Mutating a minibinder against an ABC transporter domain

Target, an ABC transporter domain-containing protein from Micromonosporaceae: MGRAARAAKVDAALATVGLADSADAHPWQLSGGMQQRVAIARAVAYEPSVLLMDEPFAAVDAQTRADLEDLVRHLWRQLGVTVLFVTHDIDESVYLGQRVLVLSNRPTVILEDVRIDLPDDRHQLETRSSPQFAKLRRQVYEMIQLAKRATARNYCIR

Starting binder, 70 residues: QVKVKIDENGIGTFDLEKVKSKEDFEEVIEQFAKISRERLKKRGIDVENLFLNLANYDKLFDKLLERIEQ

A model of the two together, with the target as the first chain:
Amino acid sequence: MGRAARAAKVDAALATVGLADSADAHPWQLSGGMQQRVAIARAVAYEPSVLLMDEPFAAVDAQTRADLEDLVRHLWRQLGVTVLFVTHDIDESVYLGQRVLVLSNRPTVILEDVRIDLPDDRHQLETRSSPQFAKLRRQVYEMIQLAKRATARNYCIR
Amino acid sequence: QVKVKIDENGIGTFDLEKVKSKEDFEEVIEQFAKISRERLKKRGIDVENLFLNLANYDKLFDKLLERIEQ
Repeated sequence: MGRAARAAKVDAALATVGLADSADAHPWQLSGGMQQRVAIARAVAYEPSVLLMDEPFAAVDAQTRADLEDLVRHLWRQLGVTVLFVTHDIDESVYLGQRVLVLSNRPTVILEDVRIDLPDDRHQLETRSSPQFAKLRRQVYEMIQLAKRATARNYCIR
Repeated sequence: QVKVKIDENGIGTFDLEKVKSKEDFEEVIEQFAKISRERLKKRGIDVENLFLNLANYDKLFDKLLERIEQ
């Protein structure tokens, strides 16, 4: 890819994440939330088949986290980008995901596979306060507890 | 073998075409979880469970199935 073509792809990706005017900014001029958006934009500019995110919002304030969560939902809904997102926060998992895989430790295996039956059009206040959200959060928690009991029985054989 | 790489901001990518089987995808999950736990441990966080959230997972899985049948 030539320099001009790469620059055009980066500019388009920055616009997608709401940073059209930030293409020339130096790294020290960027807040933590803007740094995350730039990182996402650069990854998206390569037109990936899968975007990976690991706890990318842990160091930002609650409003910035909410905005970045909605950016992630925008990416998969509007751009068709497959996203794998890892967190240890149940509420964030229910808000973001279409499918949540619960992973164990030592060894890492998939304990549960929970489908999130919420509308695709999600909103921080309305969705998180809905009865459907509360029901799904409870289901994820209960599946974790059931899986812990089954895993303990299976892994304690010896 | 598919290798997972994550930058300092927790952002990465991989090429789905390098994932040939369900076992390859499970290896991606293992690598990702290991990286995530290492990064959490540096922040003083040790959790028993991680939540891998998937968007367009059915699309990803469908592509994986097509590749296996080829």

The site centres on largely hydrophobic target strands, around L52, L84 to V86 and L101 to L103, bordered by polar and charged residues. The binder's third strand pairs with target backbone on both sides, its second strand runs beside target L52 to D54, and its helices lie over the surface nearby. All structures here are computed, and the binding outcomes come from rating their interfaces, with nothing measured. Each round mutates the parent, the best design so far, and is compared with it.

1. Binder I6 packs on target L52, while I35 only grazes target D54 and E48 skirts target L103 to N105. What follows from I6→E, I35→L and E48→A?

Prediction: The mutations are predicted to weaken binding, so the starting design remains the parent. Binder L35 and A48 stay peripheral, but E6 lies against target D54. Trading a hydrophobic contact for neighbouring negative charges is a plausible cause.

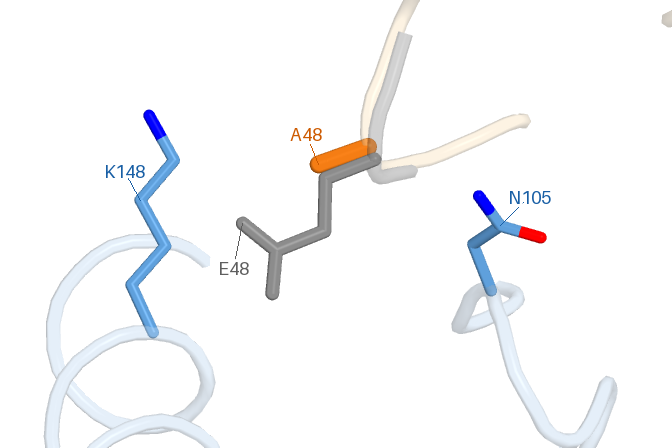
E48→A near target N105 and K148, with the old side chain gray, the new one orange and target residues blue. The close-ups each come from a single predicted structure, whose polar contacts are dashed; the text goes by what most predictions agree on, which may be fewer bonds.

2. In the binder's first helix, E30 hardly reaches target T108, and R37 hydrogen-bonds to the target S104 backbone and rests on N105. How do E30→L and R37→F fare?

Prediction: Together they are predicted to strengthen binding, and both enter the parent. Binder L30 packs on target V109 and I110, and F37 covers target S104, N105 and T108. Nonpolar side chains probably bury this edge of the site better than flexible charged ones, though either could be responsible.

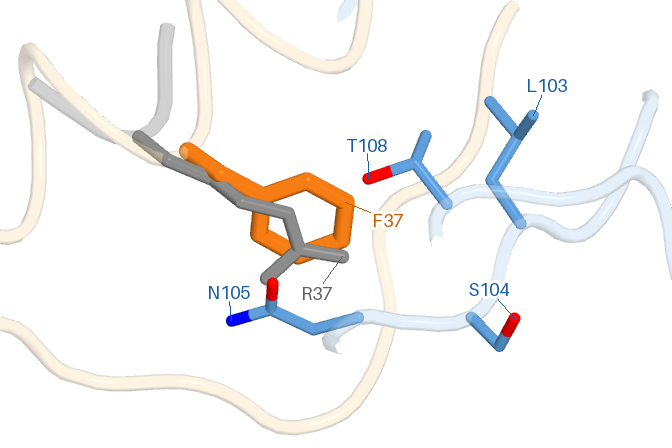
R37→F beside target L103, S104, N105 and T108.

3. Earlier in that helix, binder K22 brushes target I157 and R158, and E23 brushes target C156. What do K22→R and E23→Y do?

Prediction: The pair is predicted to be neutral, and the parent stands. Neither new side chain holds a steady contact, suggesting that these positions lie outside the working interface.

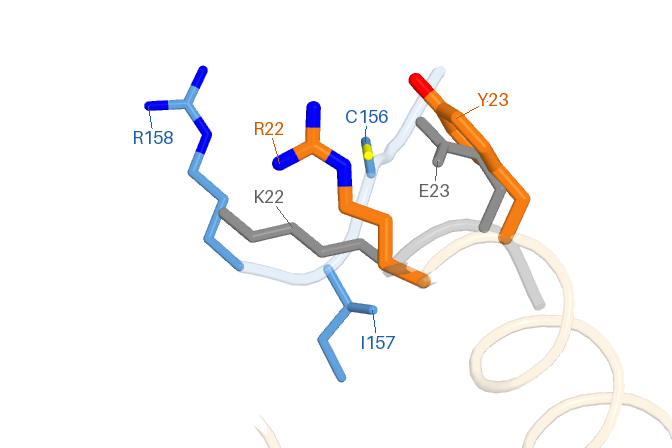
K22→R and E23→Y near target C156, I157 and R158.

4. Binder V4 grazes target L52, and S36 hydrogen-bonds to target D54. Binder N56, just past the third strand, hydrogen-bonds to the target W76 and V81 backbone and, through its own backbone, to T82 and Q98. What of V4→M, S36→A and N56→D?

Prediction: This set is predicted to be deleterious and is dropped. Binder M4 packs on target L52, and A36 on target V86. Binder D56 bonds to target W76 and Q98 but loses the other links. Aspartate cannot donate hydrogen bonds to backbone carbonyls as asparagine can, which may explain the decline.

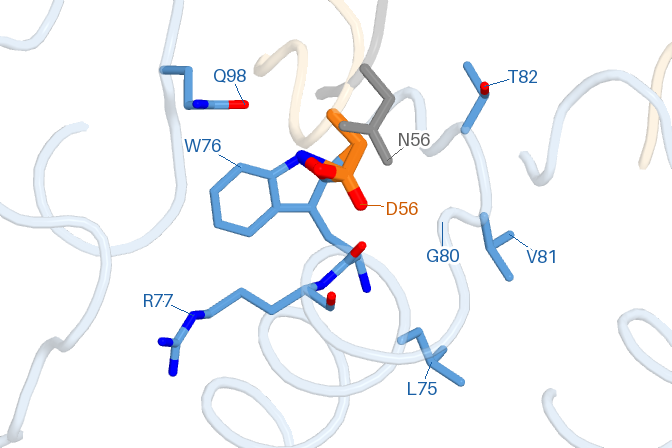
N56→D among target W76, V81, T82 and Q98.

5. Binder G12 pairs with the target L52 backbone. Binder N53 pairs with target F85 and hydrogen-bonds to target S93. How does binding respond to G12→E and N53→Q?

Prediction: They are predicted to weaken binding, leaving the parent in place. Both backbone pairings survive. Binder Q53 reaches target L96 and G97 but loses the bond to S93. Its extra length may fit poorly, or glutamate may be awkward at binder position 12.

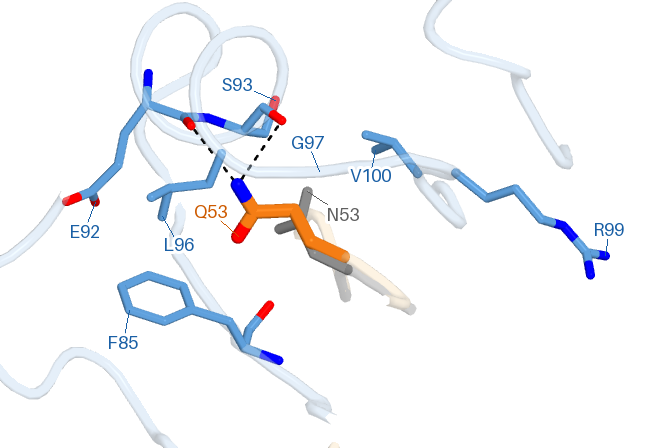
N53→Q near target F85, S93, L96 and G97.

6. Binder D46 forms a salt bridge with target R106. In the binder's second helix, Y57 rests on target I157, and L60 on target V50 and T82. What happens with D46→T, Y57→V and L60→T?

Prediction: The combination is predicted to be neutral and is not kept. Binder T46 has no lasting contact, V57 makes only glancing ones, and T60 hydrogen-bonds to target T82. The salt bridge and tyrosine contact seem dispensable, unless the new bond offsets them.

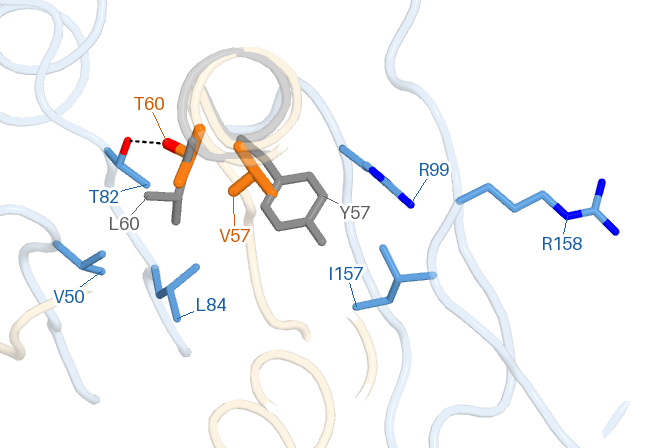
Y57→V and L60→T near target V50, T82, L84 and I157.

7. Binder L40 packs on target E55, and N56 ties into the target backbone around W76 and V81. What is the effect of L40→Y and N56→I?

Prediction: These mutations are predicted to be deleterious and are discarded. The binder shifts, with Y40 hydrogen-bonding to target E55 and H88, and I56 now packing on target L84 and L101. Isoleucine has no polar side-chain group, so the loop may have lost its anchor.

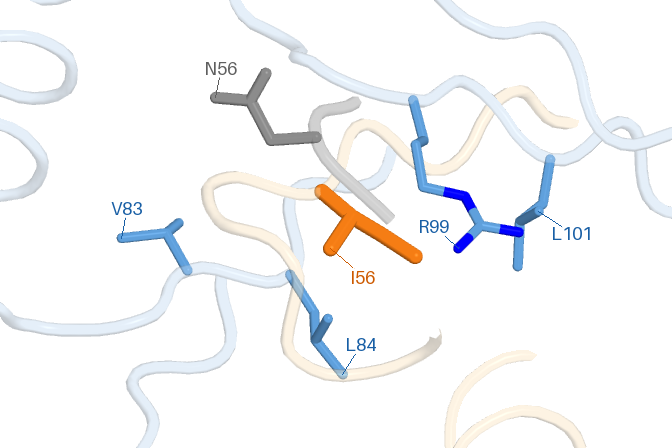
N56→I near target L84, R99 and L101, with the old binder overlaid on the new pose.

8. Binder S36 bonds to target D54, and Y57 touches target I157. Binder L52, in the third strand, packs on target L84, V86, L101 and L103. How do S36→G, L52→I and Y57→I compare?

Prediction: They are predicted to be neutral, so the parent is unchanged. Binder G36 and I57 make little contact, while I52 keeps the backbone pairing and packs on target V86 and L103. Isoleucine appears to suit this hydrophobic strand position, and the serine's bond seems inessential.

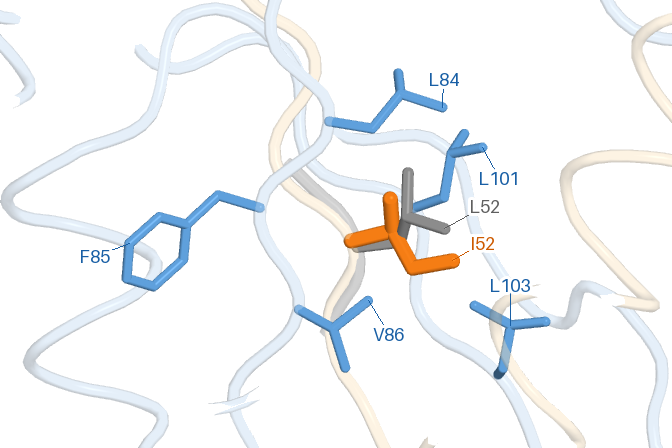
L52→I over target L84, V86, L101 and L103.

9. Binder E23 scarcely meets target C156, and R39 forms a salt bridge with target D54. What comes of E23→S and R39→H?

Prediction: Predicted binding is about the same, and neither is adopted. Binder S23 makes no steady contact, and H39 hydrogen-bonds to target D54. A neutral polar partner may be enough for that aspartate.

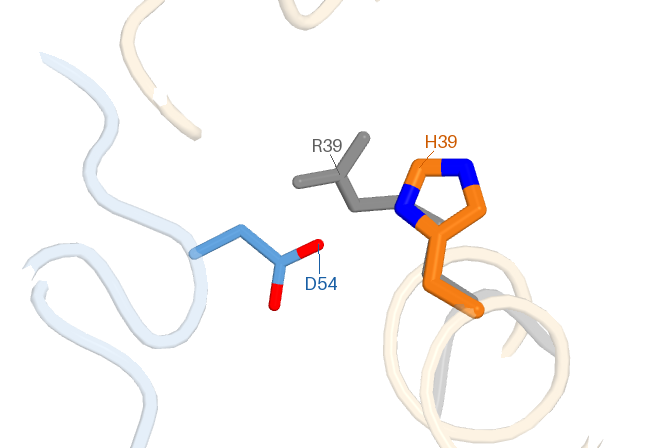
R39→H beside target D54.

10. In the third strand, binder L50 packs on target V86 and H88, and binder L54 on target L84, R99 and L101. What do L50→F and L54→D bring?

Prediction: The pair is predicted to weaken binding greatly and is rejected. Binder F50 keeps its contacts and adds packing on target L103. The new aspartate retains backbone pairing but packs only on target L84. Placing a charge on this hydrophobic patch is the likelier cause, although crowding by phenylalanine is possible.

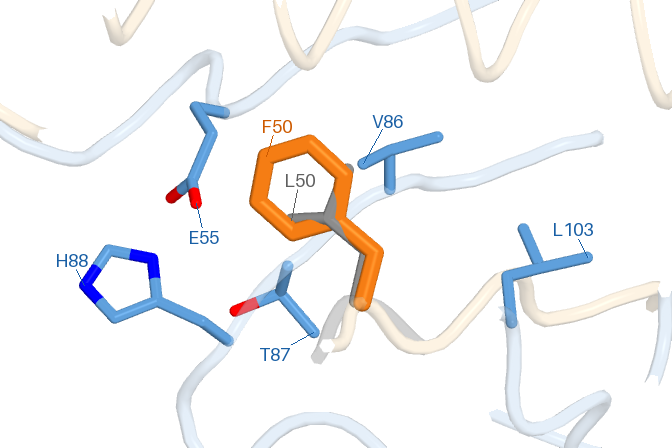
L50→F near target V86, H88 and L103.

11. Binder E48 pairs with the target N105 backbone, and N53 pairs with target F85 and bonds to S93. Where do E48→R and N53→T lead?

Prediction: The result is predicted to be neutral, and the parent stays. Binder R48 keeps its backbone bond despite approaching the positive target K148. Binder T53 bonds to the target S93 backbone. Unlike glutamine, threonine is short and retains a link to S93, which may explain the tolerance.

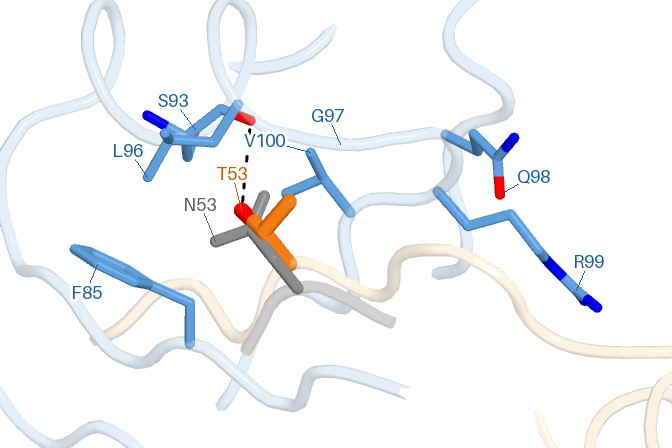
N53→T near target F85, S93, L96 and G97.

12. Binder N49 bonds to the target L103 backbone. Binder F51 sits in a pocket that includes target T87, I90, V100, V102, V140 and I144. What is expected of N49→F and F51→Y?

Prediction: They are predicted to be neutral and are left behind. Binder Y51 reproduces the pocket contacts, so either ring seems to fit. Binder F49 exchanges its hydrogen bond for packing on target V102, L111, I144 and nearby residues, perhaps an even trade.

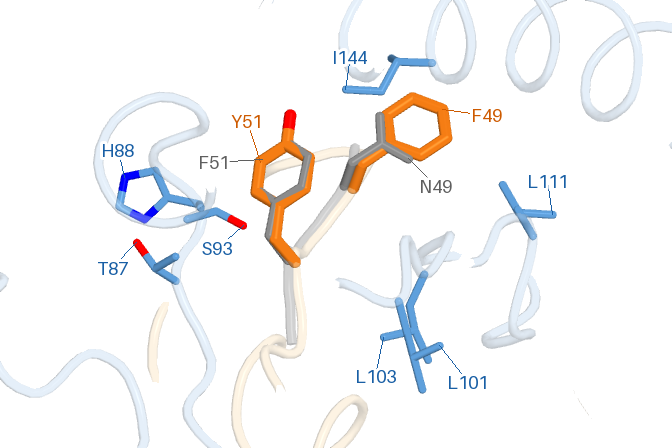
F51→Y and N49→F near target T87, H88, L111 and I144.

13. Binder A33 packs on target L103, F37 covers target S104, N105 and T108, and N56 bonds to the target backbone near V81. What follows A33→S, F37→S and N56→F?

Prediction: The set is predicted to be strongly deleterious and is dropped. The binder moves: S33 meets target T108, S37 barely reaches target N105, and F56 lies on target L84 and R99. Losing both the aromatic cover and the asparagine's bonds probably unsettles the interface.

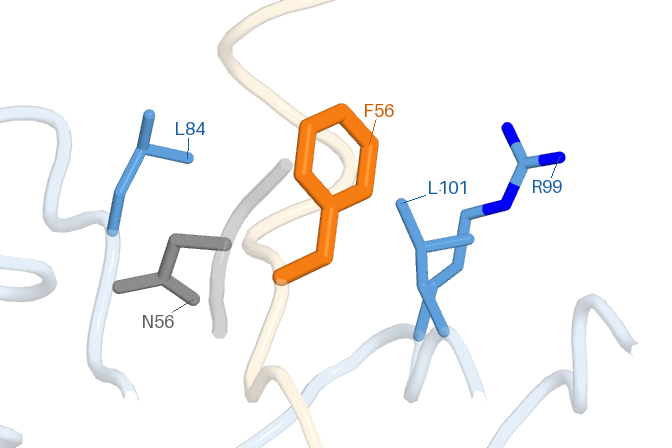
N56→F near target L84, R99 and L101, with the old binder overlaid on the new pose.

14. Binder E26 rests on target I110 and Y155, F37 on target S104, N105 and T108, and Y57 on target I157. How do E26→Q, F37→L and Y57→M perform?

Prediction: They are predicted to weaken binding, and none is kept. Binder Q26 only grazes target I110, M57 loses steady contact, and L37 packs on target N105 alone. Since position 57 has tolerated other changes, the missing ring at 37 is a reasonable suspect, though position 26 may contribute.

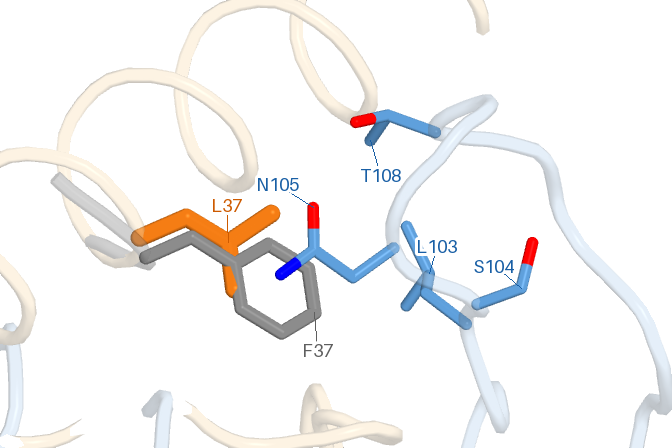
F37→L beside target S104, N105 and T108.

15. Binder K34 lightly touches target T108, L52 lies on target L84, V86, L101 and L103, and L60 on target V50 and T82. What do K34→E, L52→I and L60→F produce?

Prediction: The trio is predicted to be beneficial and joins the parent. Binder E34 packs on target T108, I52 on target L84, V86 and L103, and F60 extends to target S49. Binder D58 also gains a salt bridge with target R99. Broader packing may account for the gain, but no mutation is isolated, and L52→I was part of a neutral set in round 8.

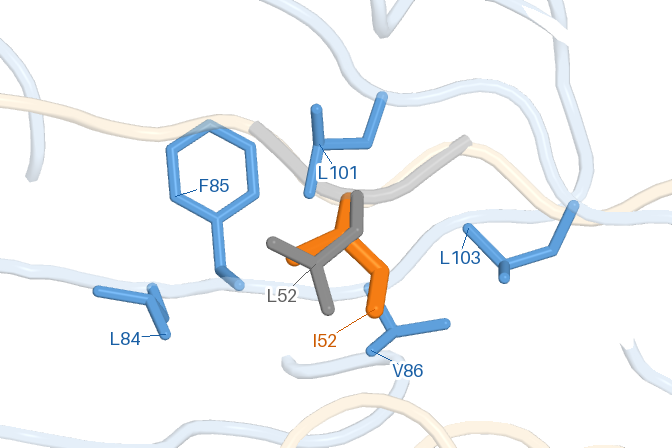
L52→I against target L84, V86, L101 and L103.

16. Binder R43 grazes target A58, L54 packs on target L84, R99 and L101, and F61 on target I157 and R158. What results from R43→L, L54→Y and F61→E?

Prediction: This combination is predicted to weaken binding sharply, so the parent holds. Binder L43 has no steady contact, and Y54 keeps the leucine's partners. Binder E61 loses the ring's packing and forms a salt bridge with target R99, while binder D58 loses its own. The contacts do not fully explain so large a fall, though tyrosine may be too bulky here.

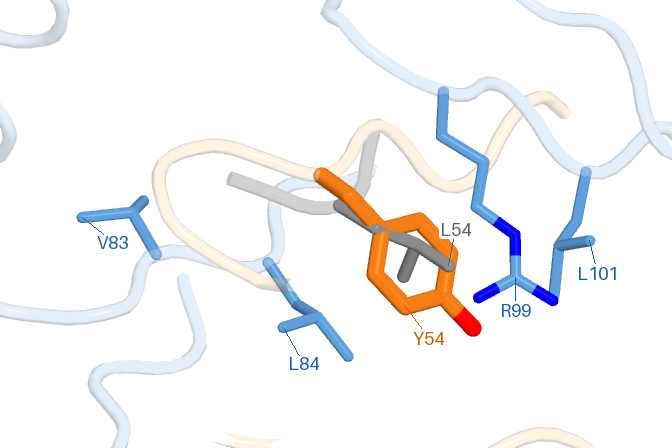
L54→Y near target L84, R99 and L101.

17. Binder N9 bonds through its backbone to target Q36 and touches A39. Binder L30 packs on target T108 and V109, and I52 on target L84, V86 and L103. What about N9→L, L30→V and I52→E?

Prediction: These are predicted to be highly deleterious and are discarded. Binder L9 moves to target Q35, V30 loses target V109, and E52 loses target L84 while keeping its backbone pairing. Burying glutamate against hydrophobic strands is probably the main cost.

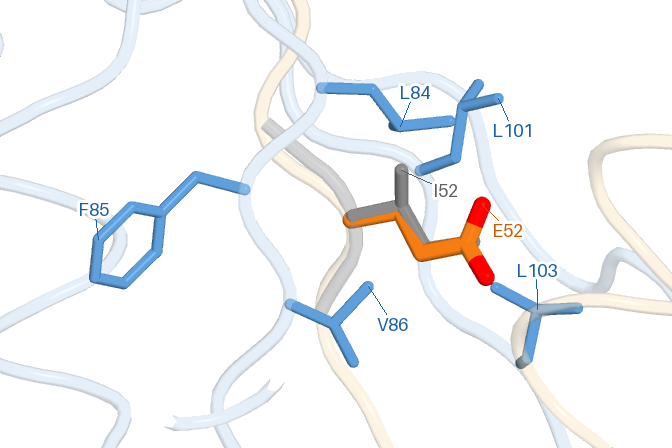
I52→E over target L84, V86, L101 and L103.

The best design comes from round 15. It carries E30→L, K34→E, R37→F, L52→I and L60→F, and is predicted to bind far more strongly than the start, with a confidently modelled interface.

Final binder: QVKVKIDENGIGTFDLEKVKSKEDFEEVILQFAEISFERLKKRGIDVENLFINLANYDKFFDKLLERIEQ

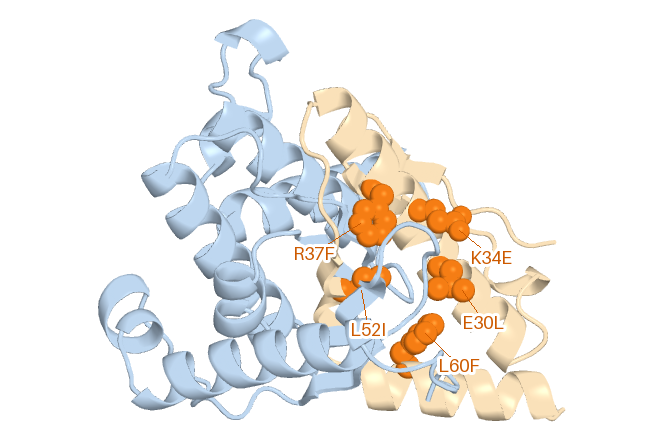
The final complex, with the target pale blue, the binder pale orange and side chains that differ from the start as orange spheres.

For this target, the predictions favor a binder strand at positions 49 to 55, paired with target backbone on both sides. Its preferred side chains are leucine at 50 and 54, an aromatic ring at 51 for the pocket by target I90 and V102, leucine or isoleucine at 52, and a short polar residue at 53 near target S93. Asparagine at binder position 56 appears to anchor the following loop, since every set replacing it is predicted to weaken binding.

On the binder's helices, the predictions favor leucine at 30 near target V109, phenylalanine at 37 over target S104 and N105, and possibly phenylalanine at 60 by target V50. Binder F32 also covers the hydrophobic strands, but is untested. Binder positions 22, 23, 39, 46 and 57 look tolerant.

The predictions disfavor acidic residues at binder positions 52 and 54, glutamate at 6 beside target D54, smaller side chains at 37 and possibly a bulky ring at 54. Because every round combines mutations, these single-position preferences remain inferences.